Scientist: The target is a phasin family protein.

Target sequence: MTQNPFTAVFDAQRTALEQSQSFAHEALEAQQTSISAIADVVETSGSLAESNAELTKGAIHAYFDALEASMPEEAAEFDDLRELVDEGFDSATEAQSQSLEAVLEALEESELAYEEFAANYSEVVDSSFDAALEAHKQVEENVEAVAEDVETAADEFDASA

Starting minibinder sequence: PSEKEKIKRIVLIIAITFYKIGNIILAALVIEEKFDSPEIKETARETAKELIEETIEDAIEEIENL

Folding the sequences together gives this model.
Amino acid sequence: MTQNPFTAVFDAQRTALEQSQSFAHEALEAQQTSISAIADVVETSGSLAESNAELTKGAIHAYFDALEASMPEEAAEFDDLRELVDEGFDSATEAQSQSLEAVLEALEESELAYEEFAANYSEVVDSSFDAALEAHKQVEENVEAVAEDVETAADEFDASA
Amino acid sequence: PSEKEKIKRIVLIIAITFYKIGNIILAALVIEEKFDSPEIKETARETAKELIEETIEDAIEEIENL
Repeated sequence: MTQNPFTAVFDAQRTALEQSQSFAHEALEAQQTSISAIADVVETSGSLAESNAELTKGAIHAYFDALEASMPEEAAEFDDLRELVDEGFDSATEAQSQSLEAVLEALEESELAYEEFAANYSEVVDSSFDAALEAHKQVEENVEAVAEDVETAADEFDASA
Repeated sequence: PSEKEKIKRIVLIIAITFYKIGNIILAALVIEEKFDSPEIKETARETAKELIEETIEDAIEEIENL
């Protein structure tokens, strides 16, 4: 059976549609991965900031201890300095912890909202491409039927001549 | 405020400044570990440098206003 001369064109068109559908899904997945990566960075950076606060506070206390040893008559002033540093760091780390929690909550809400959007959009995309692929199949079948009818009519004309 | 109180405030400003600089460096390292893109890594390093410079400038201004 002779192939329809439009077969290669229809095959190329179908391939382009299927590639476009696949690309839309890859784009949705890449965006989700980006949101998750940002949340991981924020969370990890916050955990490291808490460790840094303890290390820095410890180093400052050690420095005050050394200065006090060389100036024992100022012991009350170094006690005041330690208390000031402790209260300052406790205030700063509490404020940072509250800000971190708010940012992580917003990122989690954004991630969940995006997941719902992506699922709904993916259904619309798949339905739209399925409809386009079905319409494309119908056009191909109609062209094949017309080509066959033209061939039959031509054969009948020649035979009646 | 007394001279001793100014000194205590300067000590606190300096302590918090070191803390902020440390946090900036740690955040840049986390970004560089999380992402493989050379462009993102270079941006993280340049942003960290700018933030450190701003942090130091802010500390100096704060001390000068005591």

Colleague: The structures and binding effects are all computed, not measured, and may be mistaken.

Scientist: What happens in the first round, with L12P and V30L in the binder?

Colleague: The variant is predicted to bind worse, so the start remains the parent sequence. There, L12 rests against the target's L84, and V30 against its V41 and T44. The variant has no reliable placement on the target. Proline lacks the backbone NH that a helix uses for hydrogen bonding, so it may disturb the binder's first helix, but the two replacements aren't tested separately.

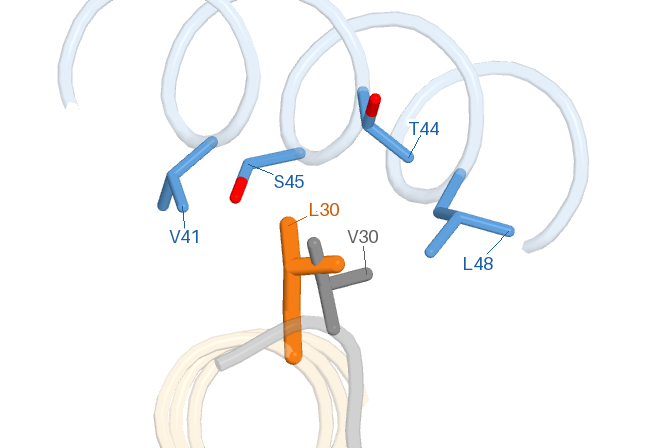
V30L is shown near target V41, T44, S45 and L48, with the old side chain gray, the new one orange and target residues blue. Each close-up shows one of several predicted models, with close polar atoms joined by dashes; some don't hold up in repeat predictions, and the text doesn't count them.

Scientist: What about L29K in the binder's first helix with R45K in its second?

Colleague: Computed binding stays about level, and neither is kept. These positions make no lasting contact with the target before or after, which may be why even trading a hydrophobic leucine for a charged lysine matters little.

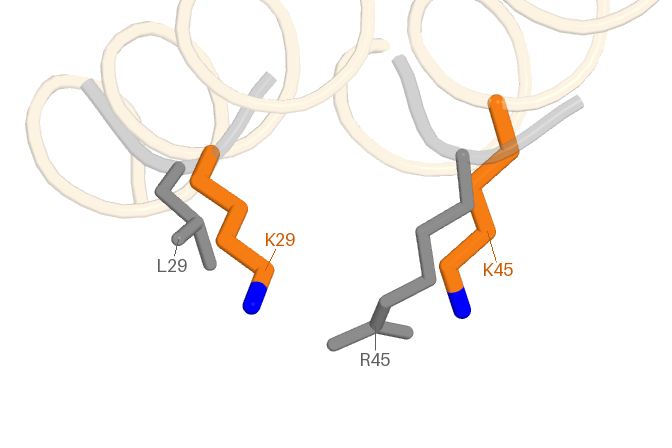
L29K and R45K are shown, with no target residue near enough to draw.

Scientist: How does the binder fare with V11L?

Colleague: It scores below the parent sequence, and valine stays. V11, on the first helix, nestles against the target's hydrophobic F64 and L81. Leucine is also hydrophobic, but it is longer and branches farther from the backbone, so its shape may suit this spot less well. Its own contacts are uncertain.

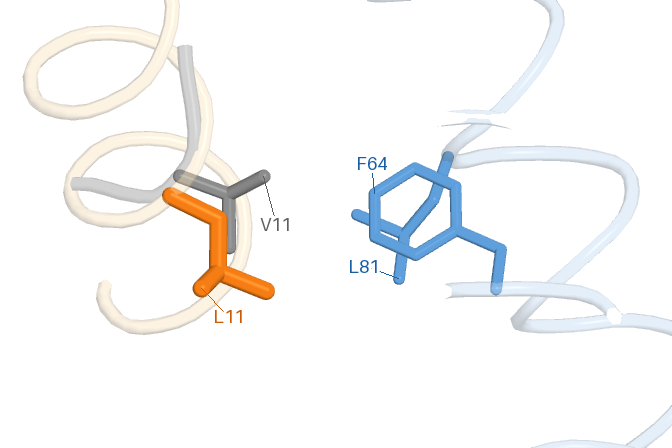
V11L appears beside target F64 and L81.

Scientist: And L12F, one position along the binder?

Colleague: Computed binding goes down, so leucine is retained. L12 lies against the target's L84, whereas the phenylalanine variant cannot be placed with confidence. A rigid aromatic ring may be harder to accommodate against that target helix.

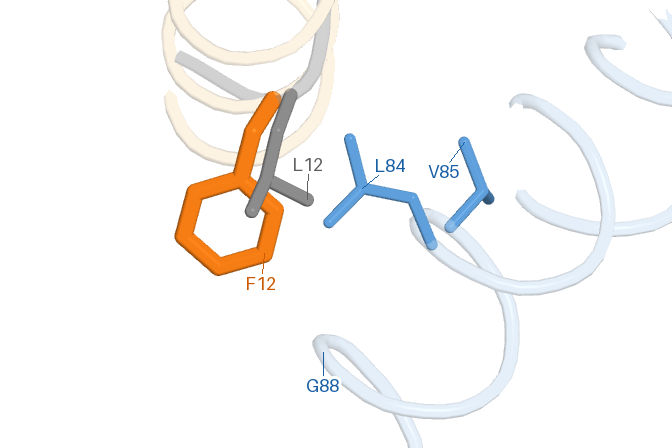
L12F is drawn with target L84, V85 and G88.

Scientist: What does the binder replacement R45K do alone?

Colleague: It scores about the same as the parent sequence and is not adopted. Arginine and lysine both carry a positive charge, and neither steadily engages the target from this spot on the second helix.

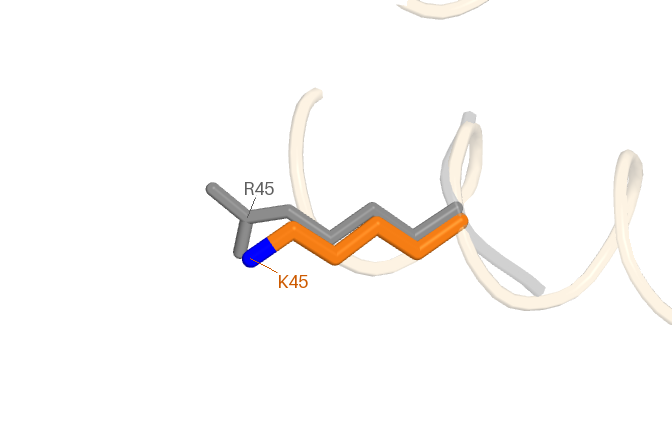
R45K is shown without target residues, as none lies close enough.

Scientist: Suppose the binder takes Y19G.

Colleague: Then it is predicted to bind worse, and tyrosine stays. From the middle of the first helix, Y19 presses against the target's N52, A53 and F89, hydrogen-bonds to Q96, and makes a backbone hydrogen bond to N52. No dependable binding arrangement emerges with glycine. Removing the ring probably takes away an anchor, and glycine's flexibility may also loosen the helix.

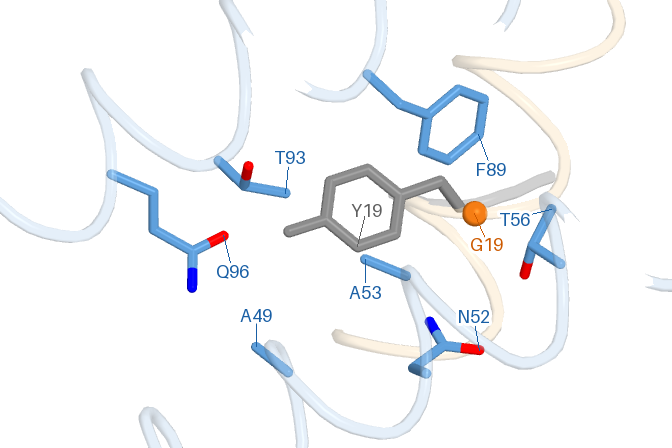
Y19G is overlaid on the parent sequence's pose, among target A49, N52, A53, F89 and Q96.

Scientist: Back at binder position 11, what comes of V11H?

Colleague: Computed binding falls, and the replacement is dropped. Where the histidine would sit is unclear, but a larger, polar ring seems a poor substitute for valine beside the target's nonpolar F64 and L81.

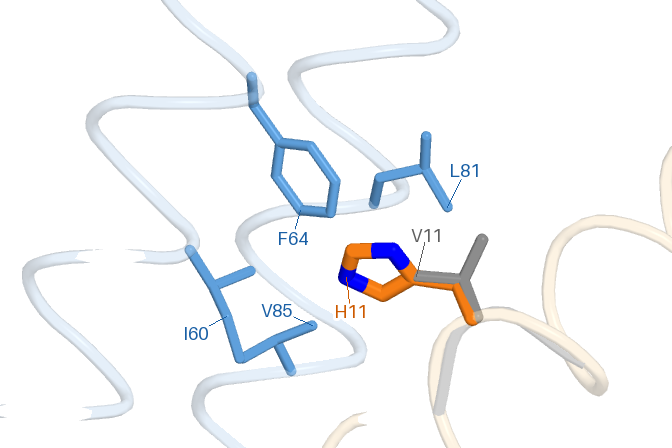
V11H is laid onto the parent sequence's pose near target I60, F64, L81 and V85.

Scientist: How about V11I together with V30A in the binder?

Colleague: That pair is predicted to bind about as well as the parent sequence, which stays as it is. I11 only grazes the target's F64 and L81, and A30 just brushes its V41, T44 and S45, where both valines sit more snugly. The binder's K4 also stops leaning on target E77. These lighter contacts don't explain the level result. Isoleucine does branch next to the backbone, like valine and unlike leucine or histidine, which might make it acceptable at position 11.

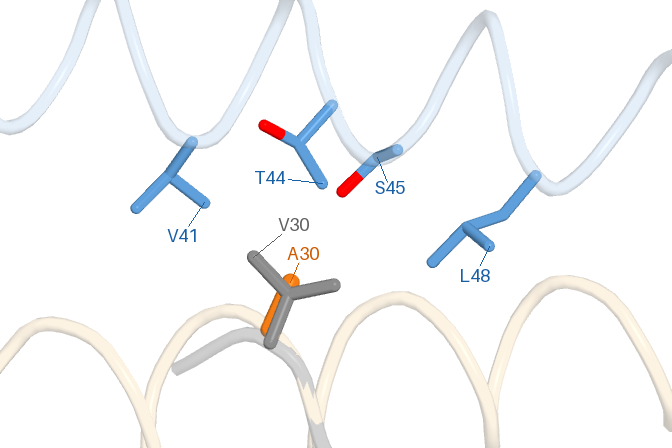
V30A is shown facing target V41, T44, S45 and L48.

Scientist: What follows from K8R and I31M, toward opposite ends of the binder's first helix?

Colleague: Computed binding goes up sharply, and this becomes the parent sequence. K8 forms salt bridges with the target's E77 and D80 and touches its L81, while R8 instead lies along target L84. M31 meets target V41, as isoleucine does. Elsewhere, binder K4, V11 and L12 lose their close packing with target E77, F64 and L84, respectively.

The contacts don't readily account for so large a gain. Arginine's flat end group and methionine's flexible chain may settle more comfortably on these hydrophobic residues, but neither replacement can be credited alone.

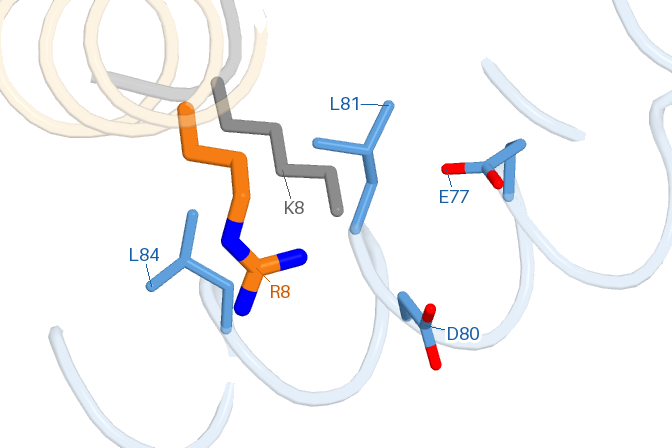
K8R is drawn alongside target E77, D80, L81 and L84.

Scientist: On that binder, what does Y19W do?

Colleague: It scores above the parent sequence and is carried forward. Tryptophan preserves tyrosine's contacts with the target's N52, A53 and F89, including the backbone hydrogen bond to N52. It also spreads against target A92, T93 and Q96 and hydrogen-bonds to the backbone of A49. The larger ring system probably fills the space between these helical stretches more fully, while offering an NH as a hydrogen-bond donor.

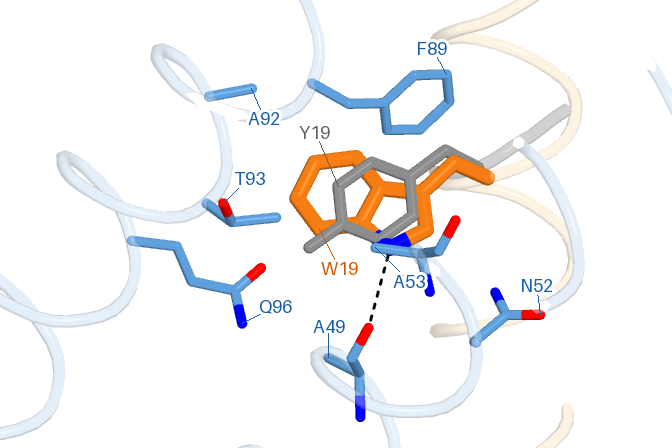
Y19W sits among target A49, N52, A53, F89, A92, T93 and Q96.

Scientist: And N23H, a turn farther along the binder's helix?

Colleague: The variant is predicted to bind far worse, so asparagine remains. N23 fits against the target's A49 and hydrogen-bonds to its N52. With histidine, the binder's position becomes uncertain. Histidine can form hydrogen bonds too, but its ring may be too bulky here, or may present its polar atoms at unsuitable angles.

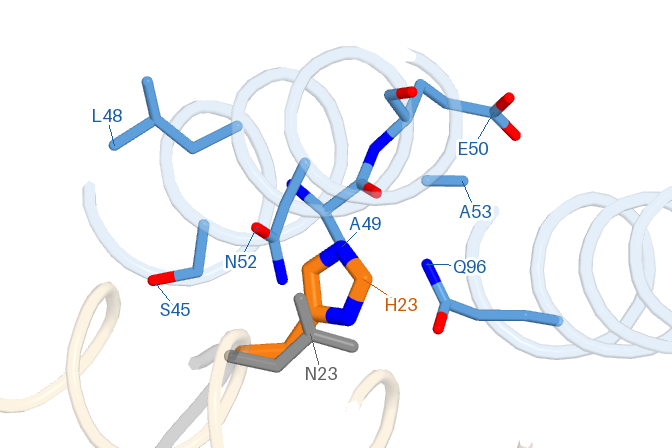
N23H is superimposed on the parent sequence's pose near target S45, L48, A49 and N52.

Scientist: What if the binder carries both L12A and A15V?

Colleague: It scores far below the parent sequence, and both are discarded. In the parent sequence, L12 only skims the target's L84 and G88, while A15 tucks against its F89. The variant gives no trustworthy contacts to compare. Valine may crowd a spot sized for alanine, and shortening L12 removes hydrophobic surface, but either or both could be responsible.

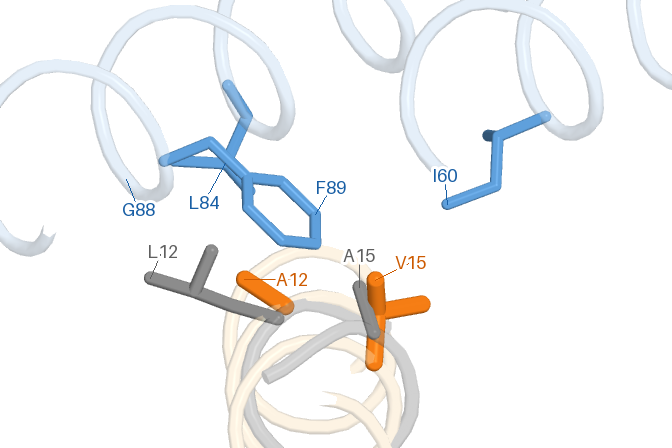
A15V and L12A appear with target I60, L84, G88 and F89.

Scientist: How does a round with binder replacements L12H and W19H turn out?

Colleague: Computed binding drops steeply, leaving the parent sequence unchanged. No clear bound arrangement is predicted. Histidine is smaller and more polar than tryptophan, so it probably cannot cover the target surface from A53 across to F89 and T93. L12H also puts a polar group near target L84, so the loss can't be assigned to position 19 alone.

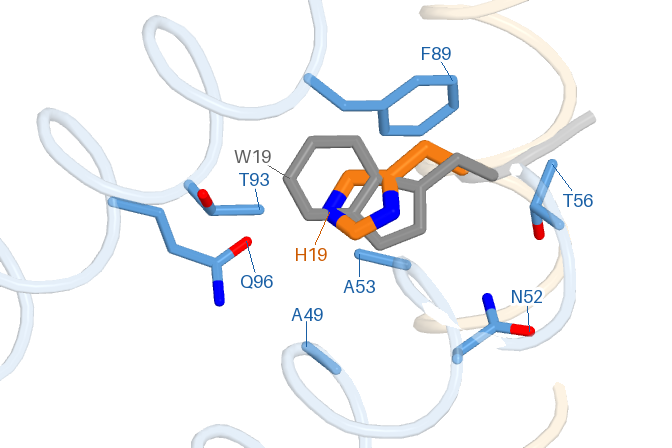
W19H is placed on the parent sequence's pose amid target A49, N52, A53, F89 and T93.

Scientist: And the binder with just W19A?

Colleague: It is predicted to bind much worse, and tryptophan stays. The alanine variant has no convincing placement, and a methyl group can supply neither the broad packing nor the hydrogen bond to the target's A49 backbone. Since alanine favors helices, this points to the missing side chain as the cause, in keeping with the glycine result.

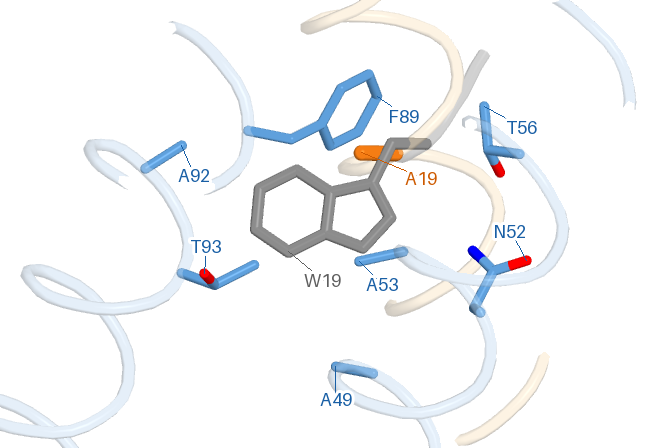
W19A is overlaid on the parent sequence's pose beside target A49, N52, A53, F89 and A92.

Scientist: What about I16L with F18I, both in the binder's first helix?

Colleague: Computed binding goes up, and both enter the parent sequence. L16 keeps isoleucine's contact with the target's F89 and also reaches A92. F18 has no steady partner on the target, whereas I18 rests against T56. Together they seem to widen the nonpolar contact around the binder's W19, though their separate shares are unknown.

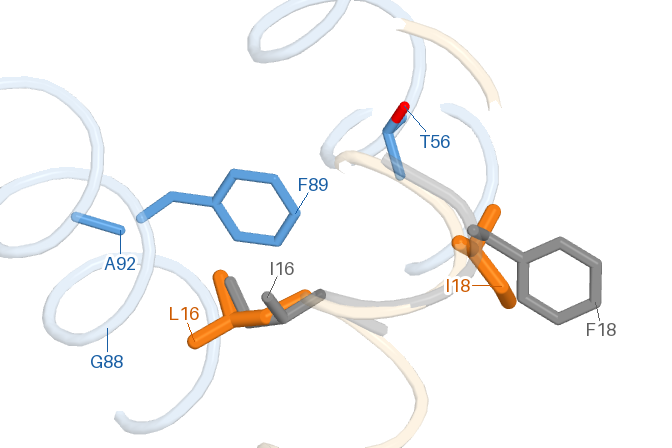
I16L and F18I are shown with target T56, G88, F89 and A92.

Scientist: Near the end of that binder helix, what do V30S and K34L do?

Colleague: The pair scores far below the parent sequence and is left behind. V30 covers the target's V41 and T44, but the small, polar serine makes only glancing contact with its L48. K34 lies across target A37, D40 and V41 and forms a salt bridge with D40, while leucine has no charge and scarcely reaches V41. Binder M31 and F35 also lose their contacts with target V41 and A37, respectively. This whole end of the interface appears to loosen, though the round doesn't show which replacement matters more.

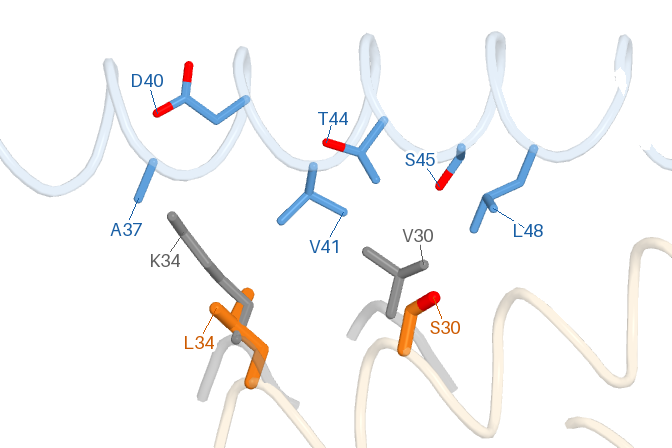
K34L and V30S are drawn near target A37, D40, V41, T44, S45 and L48.

Scientist: What is the effect of A27K in the binder?

Colleague: Computed binding is essentially unchanged, so alanine stays. A27 lightly touches the target's S45, and the longer lysine lies more fully against it. Extra contact with this small polar residue apparently adds little.

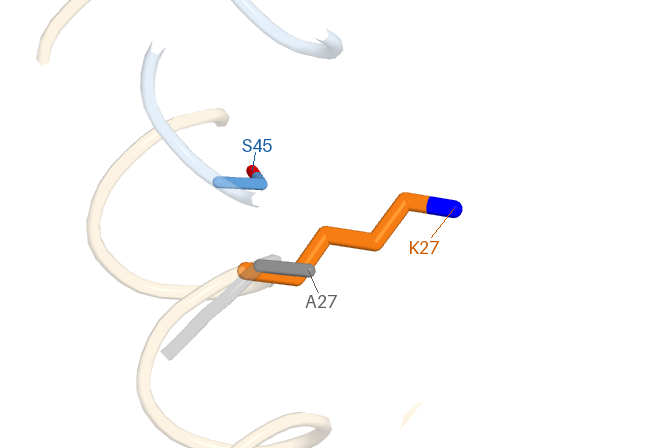
A27K is shown next to target S45.

Scientist: Which design comes out best overall?

Colleague: The one carrying K8R, I16L, F18I, Y19W and I31M. It is predicted to bind far better than the start, and its interface is modelled with confidence.

Its sequence is: PSEKEKIRRIVLIIALTIWKIGNIILAALVMEEKFDSPEIKETARETAKELIEETIEDAIEEIENL

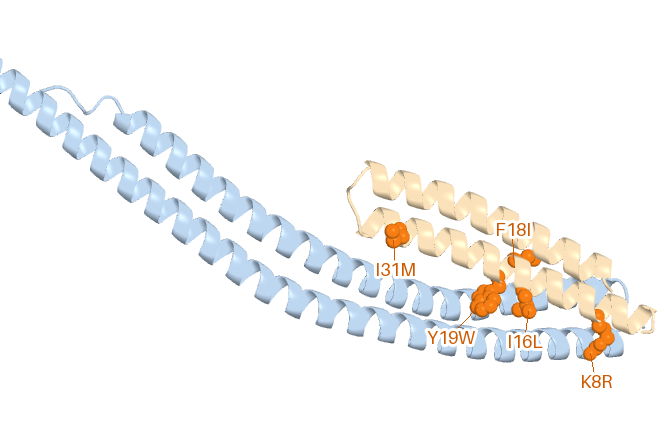
The whole final complex is shown with the target pale blue, the binder pale orange and side chains that differ from the start as orange spheres.

Scientist: So what does this target want from a binder?

Colleague: The predictions favor a long helix with a mostly hydrophobic face. At its center they prefer a large aromatic, W19, which spans target A53, F89 and T93 and hydrogen-bonds to the A49 backbone. Beside it, aliphatic L16 and I18 meet target F89, A92 and T56, compact polar N23 hydrogen-bonds to target N52, and L26 lies against target L48 and N52.

Toward one end, the favored binder residues are R8, V11 and L12, against the target's L81 and L84. Toward the other, nonpolar V30, M31 and F35 cover the target's A37, V41 and T44, while positively charged K34 pairs with its D40. R8 and M31 are supported only as a pair, as are L16 and I18.

In the binder, the predictions argue against small residues at 19, histidine at 23, leucine or histidine at 11, and phenylalanine at 12. They also disfavor L12P with V30L, L12A with A15V, L12H with W19H, and V30S with K34L. Lysine at 27, 29 or 45 makes little difference to computed binding.